The target is the sugar-non-specific nuclease inhibitor NuiA-like protein from Sorangium.

Target sequence: MQASDSSPEDLLASLEEAVQGLLFPSESDHPLRPLRWDGDAPSPAALLVAQGLGPETPVEVTTAGELFAPVLEPPEGAGDAALADAARYRRLVDLLQHHLTDLRVYRAGRVDIDVILLGRHVSGAWLGLGTRVVET

Starting minibinder sequence: MPRRYTPEAIARQLRRIARRYGDRPSAFRLAVILFFKRAAAAGALTLESVALFRAYYRWARPFGPSRPFDRVERRLRRR

Folding the sequences together gives this model.
């Protein structure tokens, strides 16, 4: 059903359903969680404060496309689980793109990396997803 | 061992990953580790294939040890 809801709460609920039980892979697996960003537009410095990280913590800004490309594109001959995950990620990305503009991804940290995807909702709120990646 | 996880097949797939994602380091690292975890779940890892995964992962991330590969390698050596 076309979501006619303009509310941040409805999108957050839709995101929660879309990610239920889904794990984002890295050296360890972590859930994705809906996220609301309050206040002014996000920035690397504001993200560090919100995440409780020191001001010297490296922050990389990247795209939703780079974040999701490998989970959307399983290799030829991939098993049923990989294909099912890809379908879930396709639905998740479609949901984000239909409801949010100006999507950006922040990667904060070195080994333990906070990954925060945010986009602007028609209400003016910034909404998205958070997860964690481990890269040793 | 499934044919997609022989050392030859792993090497072929890792080369495909490098061609597709080699200019996008975070996507490349993700693709390598995701494929590694699938091979592990299939019970298909050998010392030779772990070395291939480690080599590609280090190319994309040139710093520090690669702990998930070290752990699997230690387990395989106990056999």
């Amino acid at each position: 059903m076309q979501a006619s809801d303009s509310s941040p709460e409805d999108l957050l609920a839709s995101l929660e359903e879309a990610v239920q039980g889904l794990l984002f892979p890295s050296e360890s697996d972590h859930p994705l969680r809906p996220l609301r960003w309050d206040g002014d537009a996000p920035s690397p410095a504001a993200l560090l404060v919100a995440q409780g990280l020191g001001p010297e913590t490296p922050v990389e800004v990247t795209t939703a496309g780079e974040l999701f490309a490998p989970v959307l594109e399983p290799p030829e001959g991939a098993g049923d689980a990989a294909l099912a995950d890809a379908a879930r990620y396709r639905r998740l990305v479609d949901l984000l793109q239909h409801h949010l503009t100006d999507l950006r991804v922040y990667r904060a940290g070195r080994v333990d990396i906070d990954v925060i995807l945010l986009g602007r909702h028609v209400s003016g709120a910034w909404l998205g997803l958070g997860t964690r990646v481990v890269e040793t | 061992m499934p044919r997609r996880y022989t050392p030859e097949a792993i090497a072929r797939q890792l080369r495909r990953i490098a061609r597709r994602y080699g200019d996008r380091p975070s996507a490349f690292r993700l693709a390598v580790i995701l494929f590694f975890k699938r091979a592990a779940a299939a019970g298909a890892l050998t010392l030779e294939s772990v070395a291939l995964f480690r080599a590609y992962y280090r190319w994309a991330r040139p710093f520090g040890p690669s702990r998930p590969f070290d752990r699997v390698e230690r387990r395989l050596r106990r056999r």

All structures here are computer models, so every effect on binding is predicted rather than measured.

## Round 1: position 26

The substitution S26T, in the binder's second helix, is predicted to impair binding greatly. The serine hydrogen-bonds to target E66, whereas the variant cannot be placed reliably on the target. Threonine keeps the hydroxyl and adds only a methyl group, so the contacts do not explain the loss. The starting design stays.

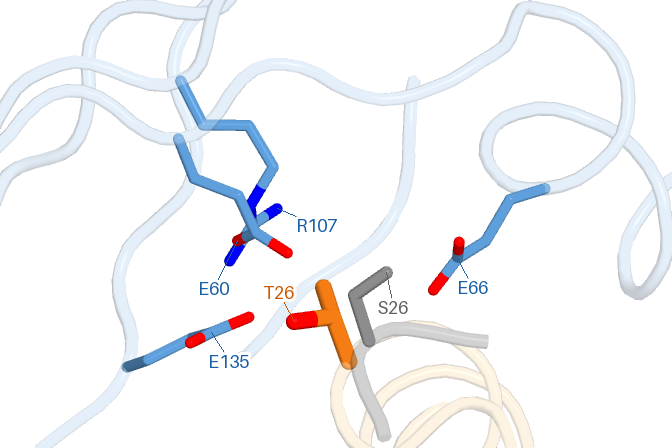
S26T is laid onto the earlier design's pose near target E60, E66 and R107, with the old side chain gray, the new one orange and target residues blue. These views use one predicted model apiece and draw its polar contacts as dashes; the discussion ignores those that don't recur across predictions.

## Round 2: position 38

With R38K, further along the same helix, the binder is predicted to bind much worse. The arginine rests against target A82, and the lysine variant finds no dependable docking position. Both residues are positive, which suggests that arginine's longer reach or flat end matters more here than charge. The substitution is dropped.

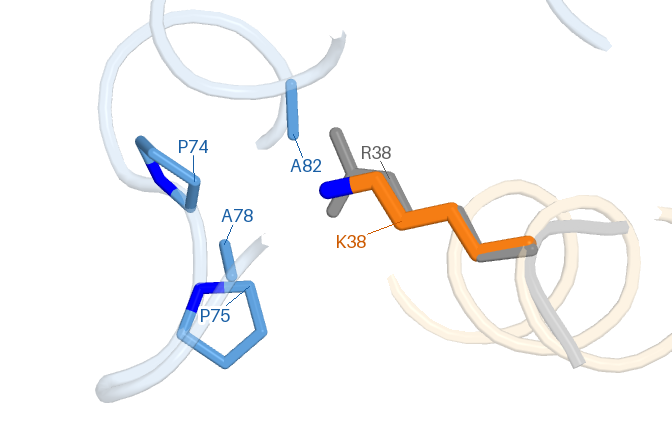
R38K is overlaid on the earlier pose beside target P74, P75, A78 and A82.

## Round 3: positions 31 and 34

A31G and L34K together come out far behind in the prediction and are discarded. In the binder's second helix, A31 lies against target P70 and L34 against target P25; without them, the placement becomes uncertain. Glycine removes a methyl group and tends to loosen helices, while lysine brings charge to a nonpolar contact. Either could be responsible.

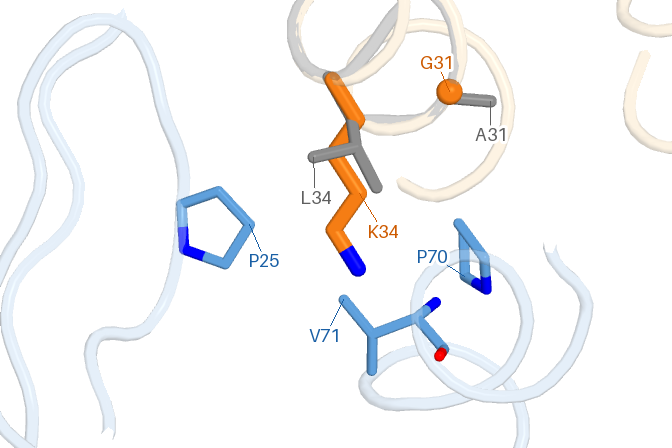
A31G and L34K are superimposed on the earlier pose near target P25, P70 and V71.

## Round 4: positions 20 and 37

Combining R20F with K37S is predicted to impair binding severely. Binder R20, in the first helix, forms a salt bridge with target E73. Binder K37, in the second, pairs with target D29 and hydrogen-bonds to the backbone of target S26. Neither replacement can form a salt bridge, which may be why no convincing complex emerges. Both are set aside.

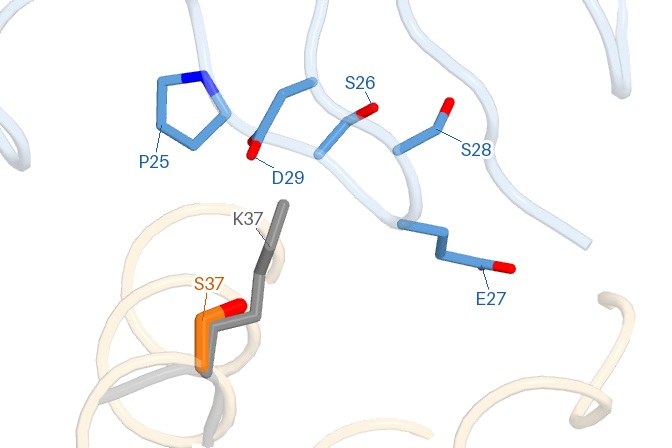
K37S is laid onto the earlier pose beside target S26, E27 and D29.

## Round 5: positions 57 and 63

The binder carrying Y57R and F63Y is predicted to bind worse. Its Y57, in the third helix, lies against target E27 and hydrogen-bonds to it, while its loop residue F63 only grazes target T136. Arginine could in principle pair with the glutamate, but the variant's position is too uncertain to show this or to separate the two effects. The starting design remains.

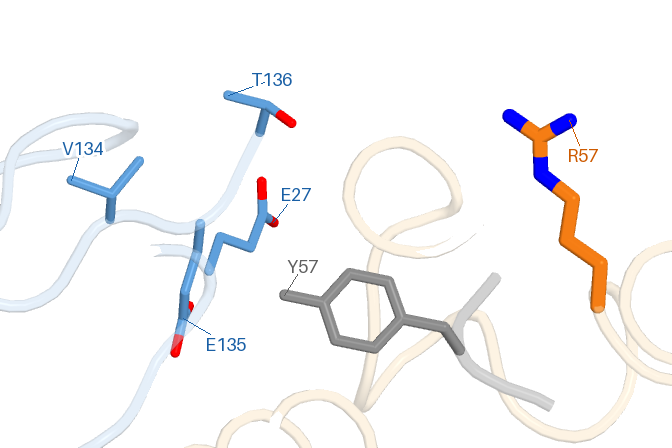
Y57R is overlaid on the earlier pose near target E27, E135 and T136.

## Round 6: position 59

W59E, in the binder's third helix, is predicted to improve binding and gives the best design so far. Neither residue makes lasting contact with the target, so the effect is presumably indirect. Elsewhere, binder Y21 gains packing on target A69 and binder A27 on target E66, while binder R61 stops packing on target T136. These shifts suggest a small resettling but do not reveal its cause.

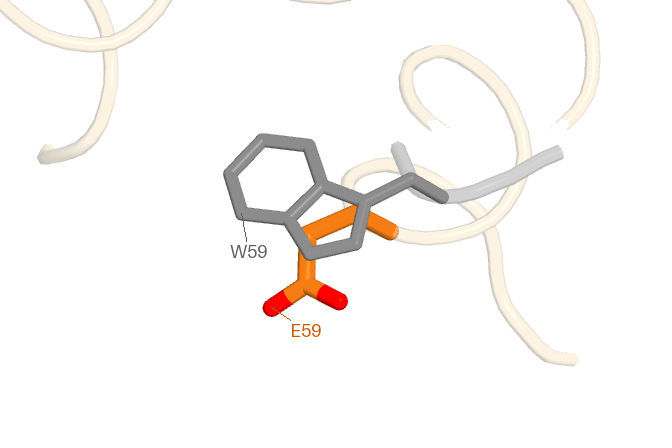
W59E is shown with no target residue close enough to be drawn.

## Round 7: positions 21 and 24

Y21N with R24N falls far behind the best design so far in the prediction. Binder Y21, in the first helix, covers target A69 and P70 and hydrogen-bonds to target E73; binder R24, in the following loop, leans on target E66. The short asparagines probably cannot supply the same surface, and the complex is no longer well defined. Neither is kept.

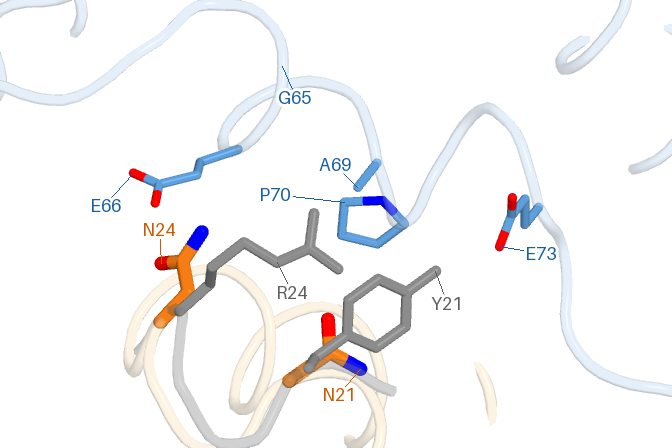
Y21N and R24N appear with target E66, A69, P70 and E73.

## Round 8: positions 31 and 37

Together, A31K and K37E are predicted to impair binding sharply and are rejected. The first puts a long, charged side chain where the binder's alanine meets target P70. The second turns the partner of target D29 into a like charge. Crowding and repulsion are both plausible, though the variant yields no trustworthy arrangement in which to check them.

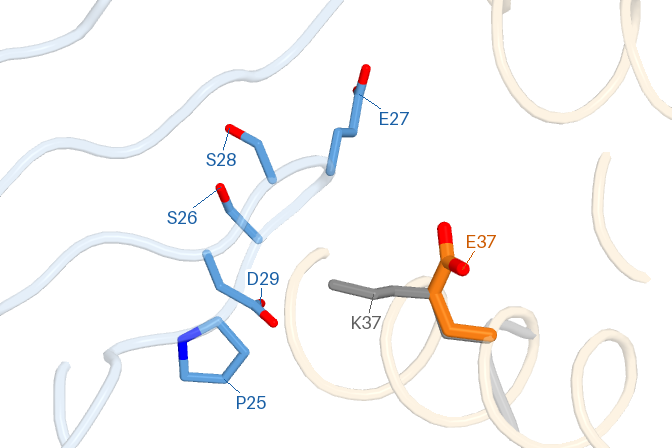
K37E is superimposed on the earlier pose near target S26, S28 and D29.

## Round 9: positions 21 and 30

The pair Y21I and L30Y is predicted to bind much worse, leaving the best design so far unchanged. Binder L30, in the second helix, nestles against target F24, P25 and P70, where tyrosine may be too bulky or polar. Isoleucine at binder position 21 lacks the ring and the hydroxyl that reached target E73. The variant has no clear docking position.

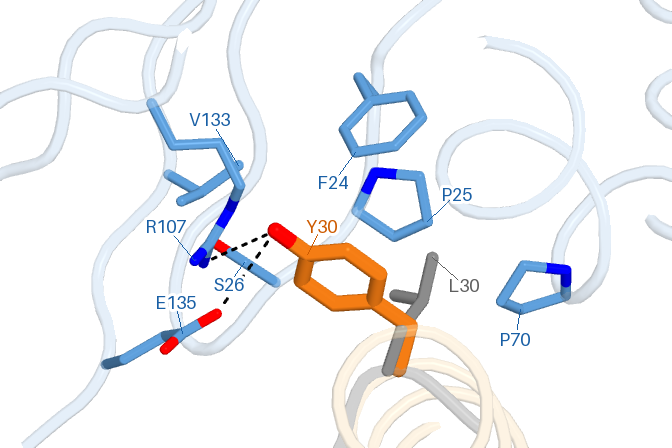
L30Y is shown among target F24, P25, S26 and P70.

## Round 10: positions 30 and 31

A binder with L30W and A31N comes out far behind in the prediction and is not carried forward. Both original residues touch target P70, and both replacements are larger, with asparagine also adding polarity. The model cannot settle on a placement. This is consistent with a snug nonpolar patch, although neither substitution is tested alone.

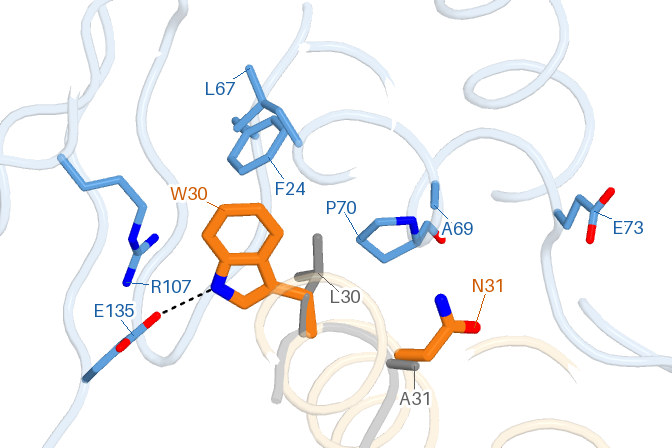
L30W and A31N appear near target F24, L67, A69 and P70.

## Round 11: positions 34 and 57

L34D plus Y57F is predicted to impair binding heavily. Aspartate puts a negative charge where the binder's leucine packs against target P25 and P70, and phenylalanine lacks the hydroxyl that bonds to target E27. No reliable complex results, and both are dropped. Charges of either sign at binder position 34 have now fared poorly, each alongside another substitution.

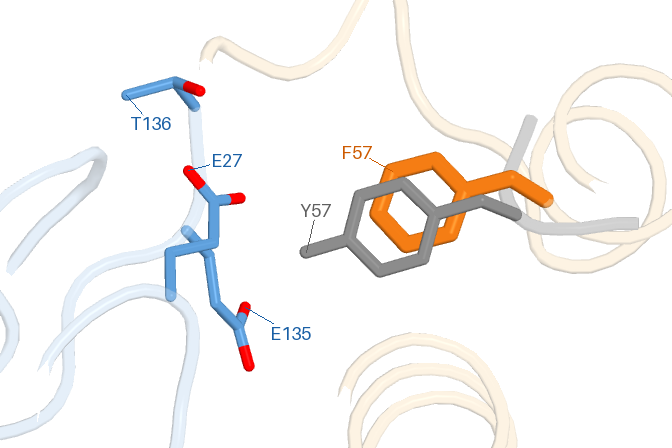
Y57F is laid onto the earlier pose beside target E27, E135 and T136.

## Round 12: position 21

On its own, Y21W is predicted to bind worse, so tyrosine stays. Tryptophan still packs on target P70 but gives up the contact with target A69 and the hydrogen bond to target E73. Binder S26 and A27 also lose their contacts with target E66, although binder R38 regains target A82. An aromatic ring alone seems insufficient; tyrosine's shape and hydroxyl probably both count.

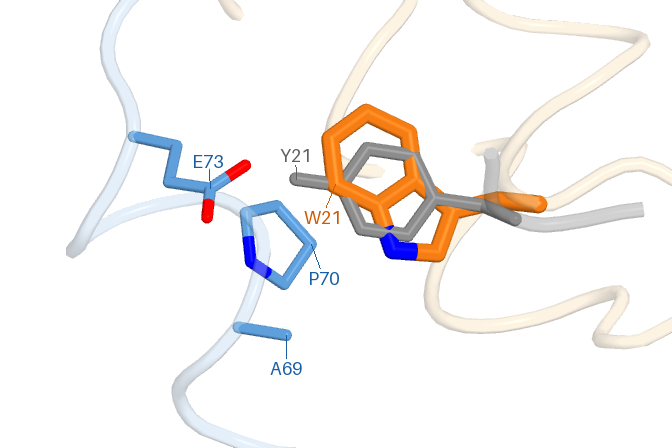
Y21W is shown with target A69, P70 and E73.

## Round 13: positions 37 and 38

K37R and R38W come out ahead in the prediction, and both enter the best design so far. Binder R37 preserves the salt bridge to target D29 and the hydrogen bond to the backbone of target S26. Binder R38 was touching target P75, whereas W38 spreads across target P74, P75, A78 and A82.

A broad ring suits such a surface of prolines and alanines and is the likelier source of the gain, though it is not isolated. Binder Y5 and Q13 also pick up contacts along target residues 75 to 77, while some packing on target P25 and P70 is lost.

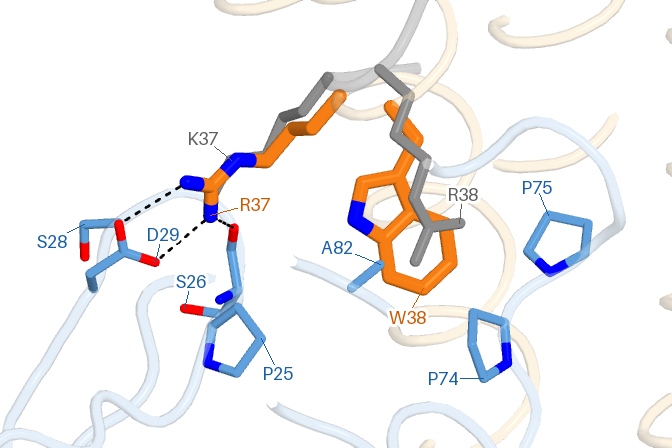
K37R and R38W appear with target S26, D29, P74, P75 and A82.

## Round 14: positions 26 and 35

S26T returns alongside F35Y, and the pair is predicted to improve binding, so both are kept. Binder T26 retains the backbone hydrogen bond to target E66 and the packing on target R107. Its side chain now packs on E66 and hydrogen-bonds to target E60 instead. Binder Y35, in the second helix, rests on target P75 as phenylalanine did.

Elsewhere, binder Y21 and A27 recover target P70, Y21 trades its hydrogen bond to target E73 for the backbone of target A69, and binder Y5 lets go. Given round 1, threonine's effect appears to depend on the surrounding sequence, and neither substitution can take sole credit.

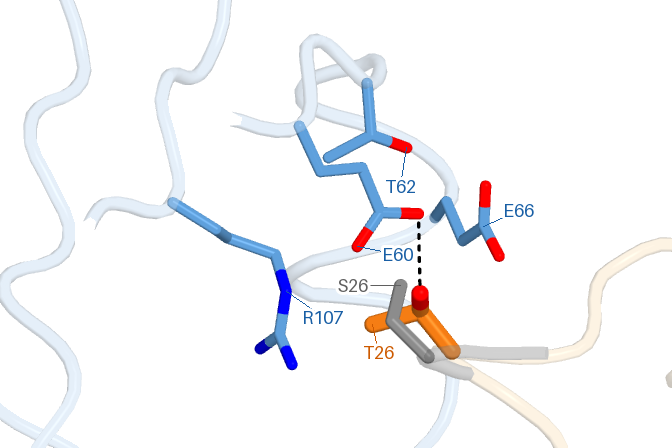
S26T is shown near target E60, T62, E66 and R107.

## Round 15: positions 16 and 29

Introducing R16H and R29K is predicted to impair binding, and both arginines stay. In the binder's first helix, R16 forms a salt bridge with target E76 that the shorter, mostly neutral histidine loses. In the second, K29 behaves much like arginine, pairing with target E135 while close to the positive target R107. The missing salt bridge is therefore the likelier cause.

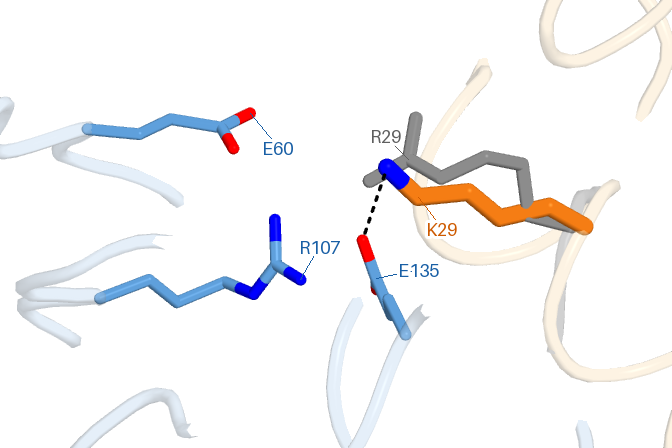
R29K appears with target E60, R107 and E135.

## Round 16: positions 37 and 38

R37K and W38R, which restore the starting residues, come out behind in the prediction and are dropped. Binder K37 makes the same contacts as arginine, but binder R38 touches only target P75, leaving target P74, A78 and A82. Binder L30 also loses its packing on target S26. This strengthens the inference that tryptophan's coverage is valuable.

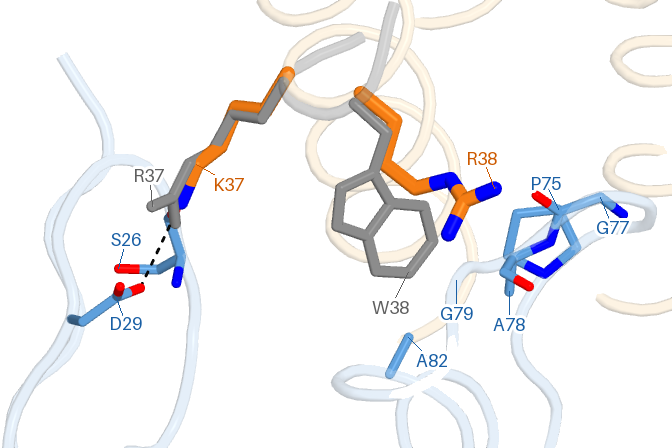
R37K and W38R are shown near target S26, D29, P75, A78 and A82.

## Round 17: positions 21 and 35

With Y21V and Y35L, the binder is predicted to bind far worse, and both tyrosines are retained. Binder V21 scarcely reaches target A69, losing the backbone hydrogen bond there and the packing on target P70. Binder L35 still meets target P75, so position 21 looks more responsible. Binder A27 also loses its hydrogen bond to target E66, and renewed contacts between binder R61 and target E135 do not compensate.

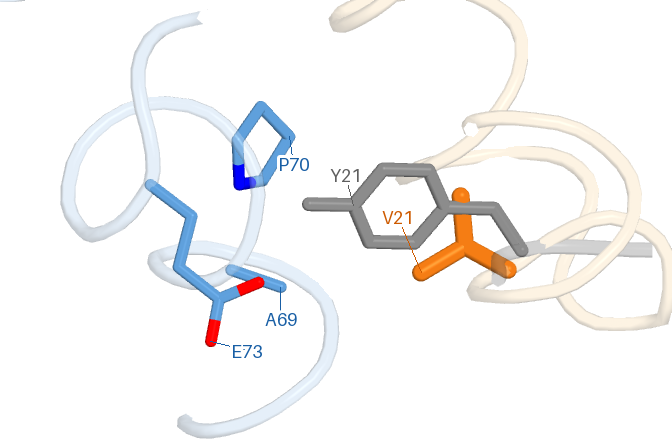
Y21V appears beside target A69, P70 and E73.

## Round 18: positions 20 and 26

R20K with T26V comes out about level in the prediction, so the best design so far stays. Binder K20 maintains the salt bridge to target E73. Binder V26 cannot hydrogen-bond to target E60 but keeps the backbone bond to target E66 and the packing on target E66 and R107. The hydroxyl may be dispensable in this setting, although new packing along target residues 75 to 77 could mask a cost.

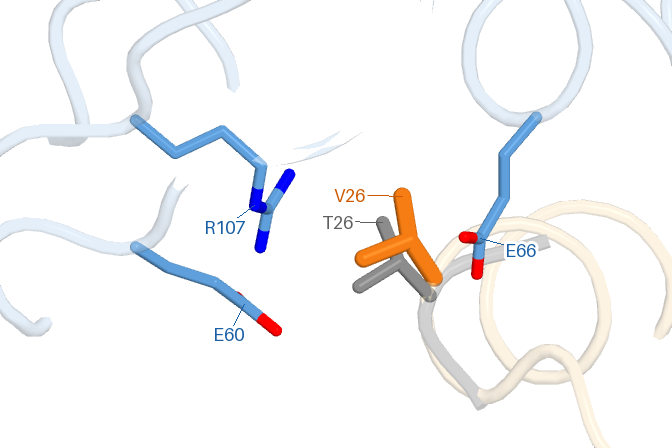
T26V is shown with target E60, E66 and R107.

## Round 19: positions 13 and 27

The combination of Q13L and A27R is predicted to impair binding greatly and is discarded. Binder L13, in the first helix, packs on target P75 as glutamine did. Binder R27, in the second, gains a salt bridge to target E66 but loses alanine's packing on target P70. Despite new contacts elsewhere, binder Y21 loses target P70 and its bond to target A69, and binder T26 loses target E60. The long arginine may be displacing its neighbors.

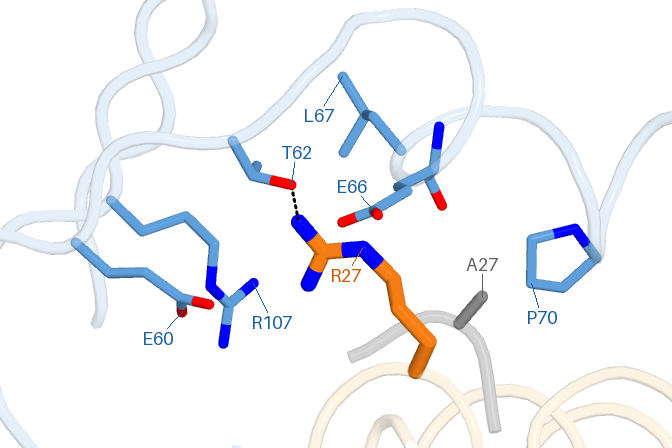
A27R appears among target E60, E66, L67, P70 and R107.

## What the target wants from a binder

The best design overall carries S26T, F35Y, K37R, R38W and W59E. It is predicted to bind far better than the starting design, with a confidently modeled interface.

Final sequence: MPRRYTPEAIARQLRRIARRYGDRPTAFRLAVILYFRWAAAAGALTLESVALFRAYYREARPFGPSRPFDRVERRLRRR

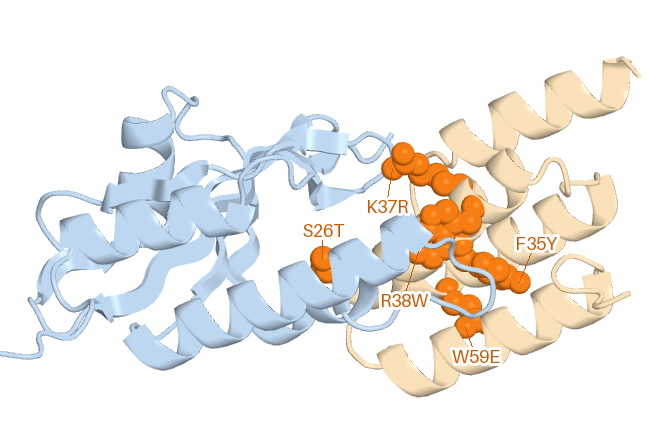
The final complex shows the target in pale blue and the binder in pale orange, with side chains that differ from the start as orange spheres.

The predictions favor a closely fitted nonpolar center on the binder's second helix, with alanines at 27 and 31 and leucines at 30 and 34 covering target F24, P25 and P70. They also favor tyrosine at binder position 21 against target A69 and P70, and tryptophan at 38 across target P74, P75, A78 and A82, with Y35 alongside. Binder position 26 accepts threonine or valine in the later designs, though this depends on context. Glutamate at 59 helps without steady target contact.

Around this center, the models favor positive binder residues facing target acids: 16 with E76, 20 with E73, 29 with E135 and 37 with D29. Lysine preserves the salt bridge at 20, 29 and 37.

The predictions argue against replacing binder Y21, adding bulk or charge to the center, or removing those positive charges. Most of this evidence comes from paired substitutions, so the overall pattern is firmer than the verdict on any one residue.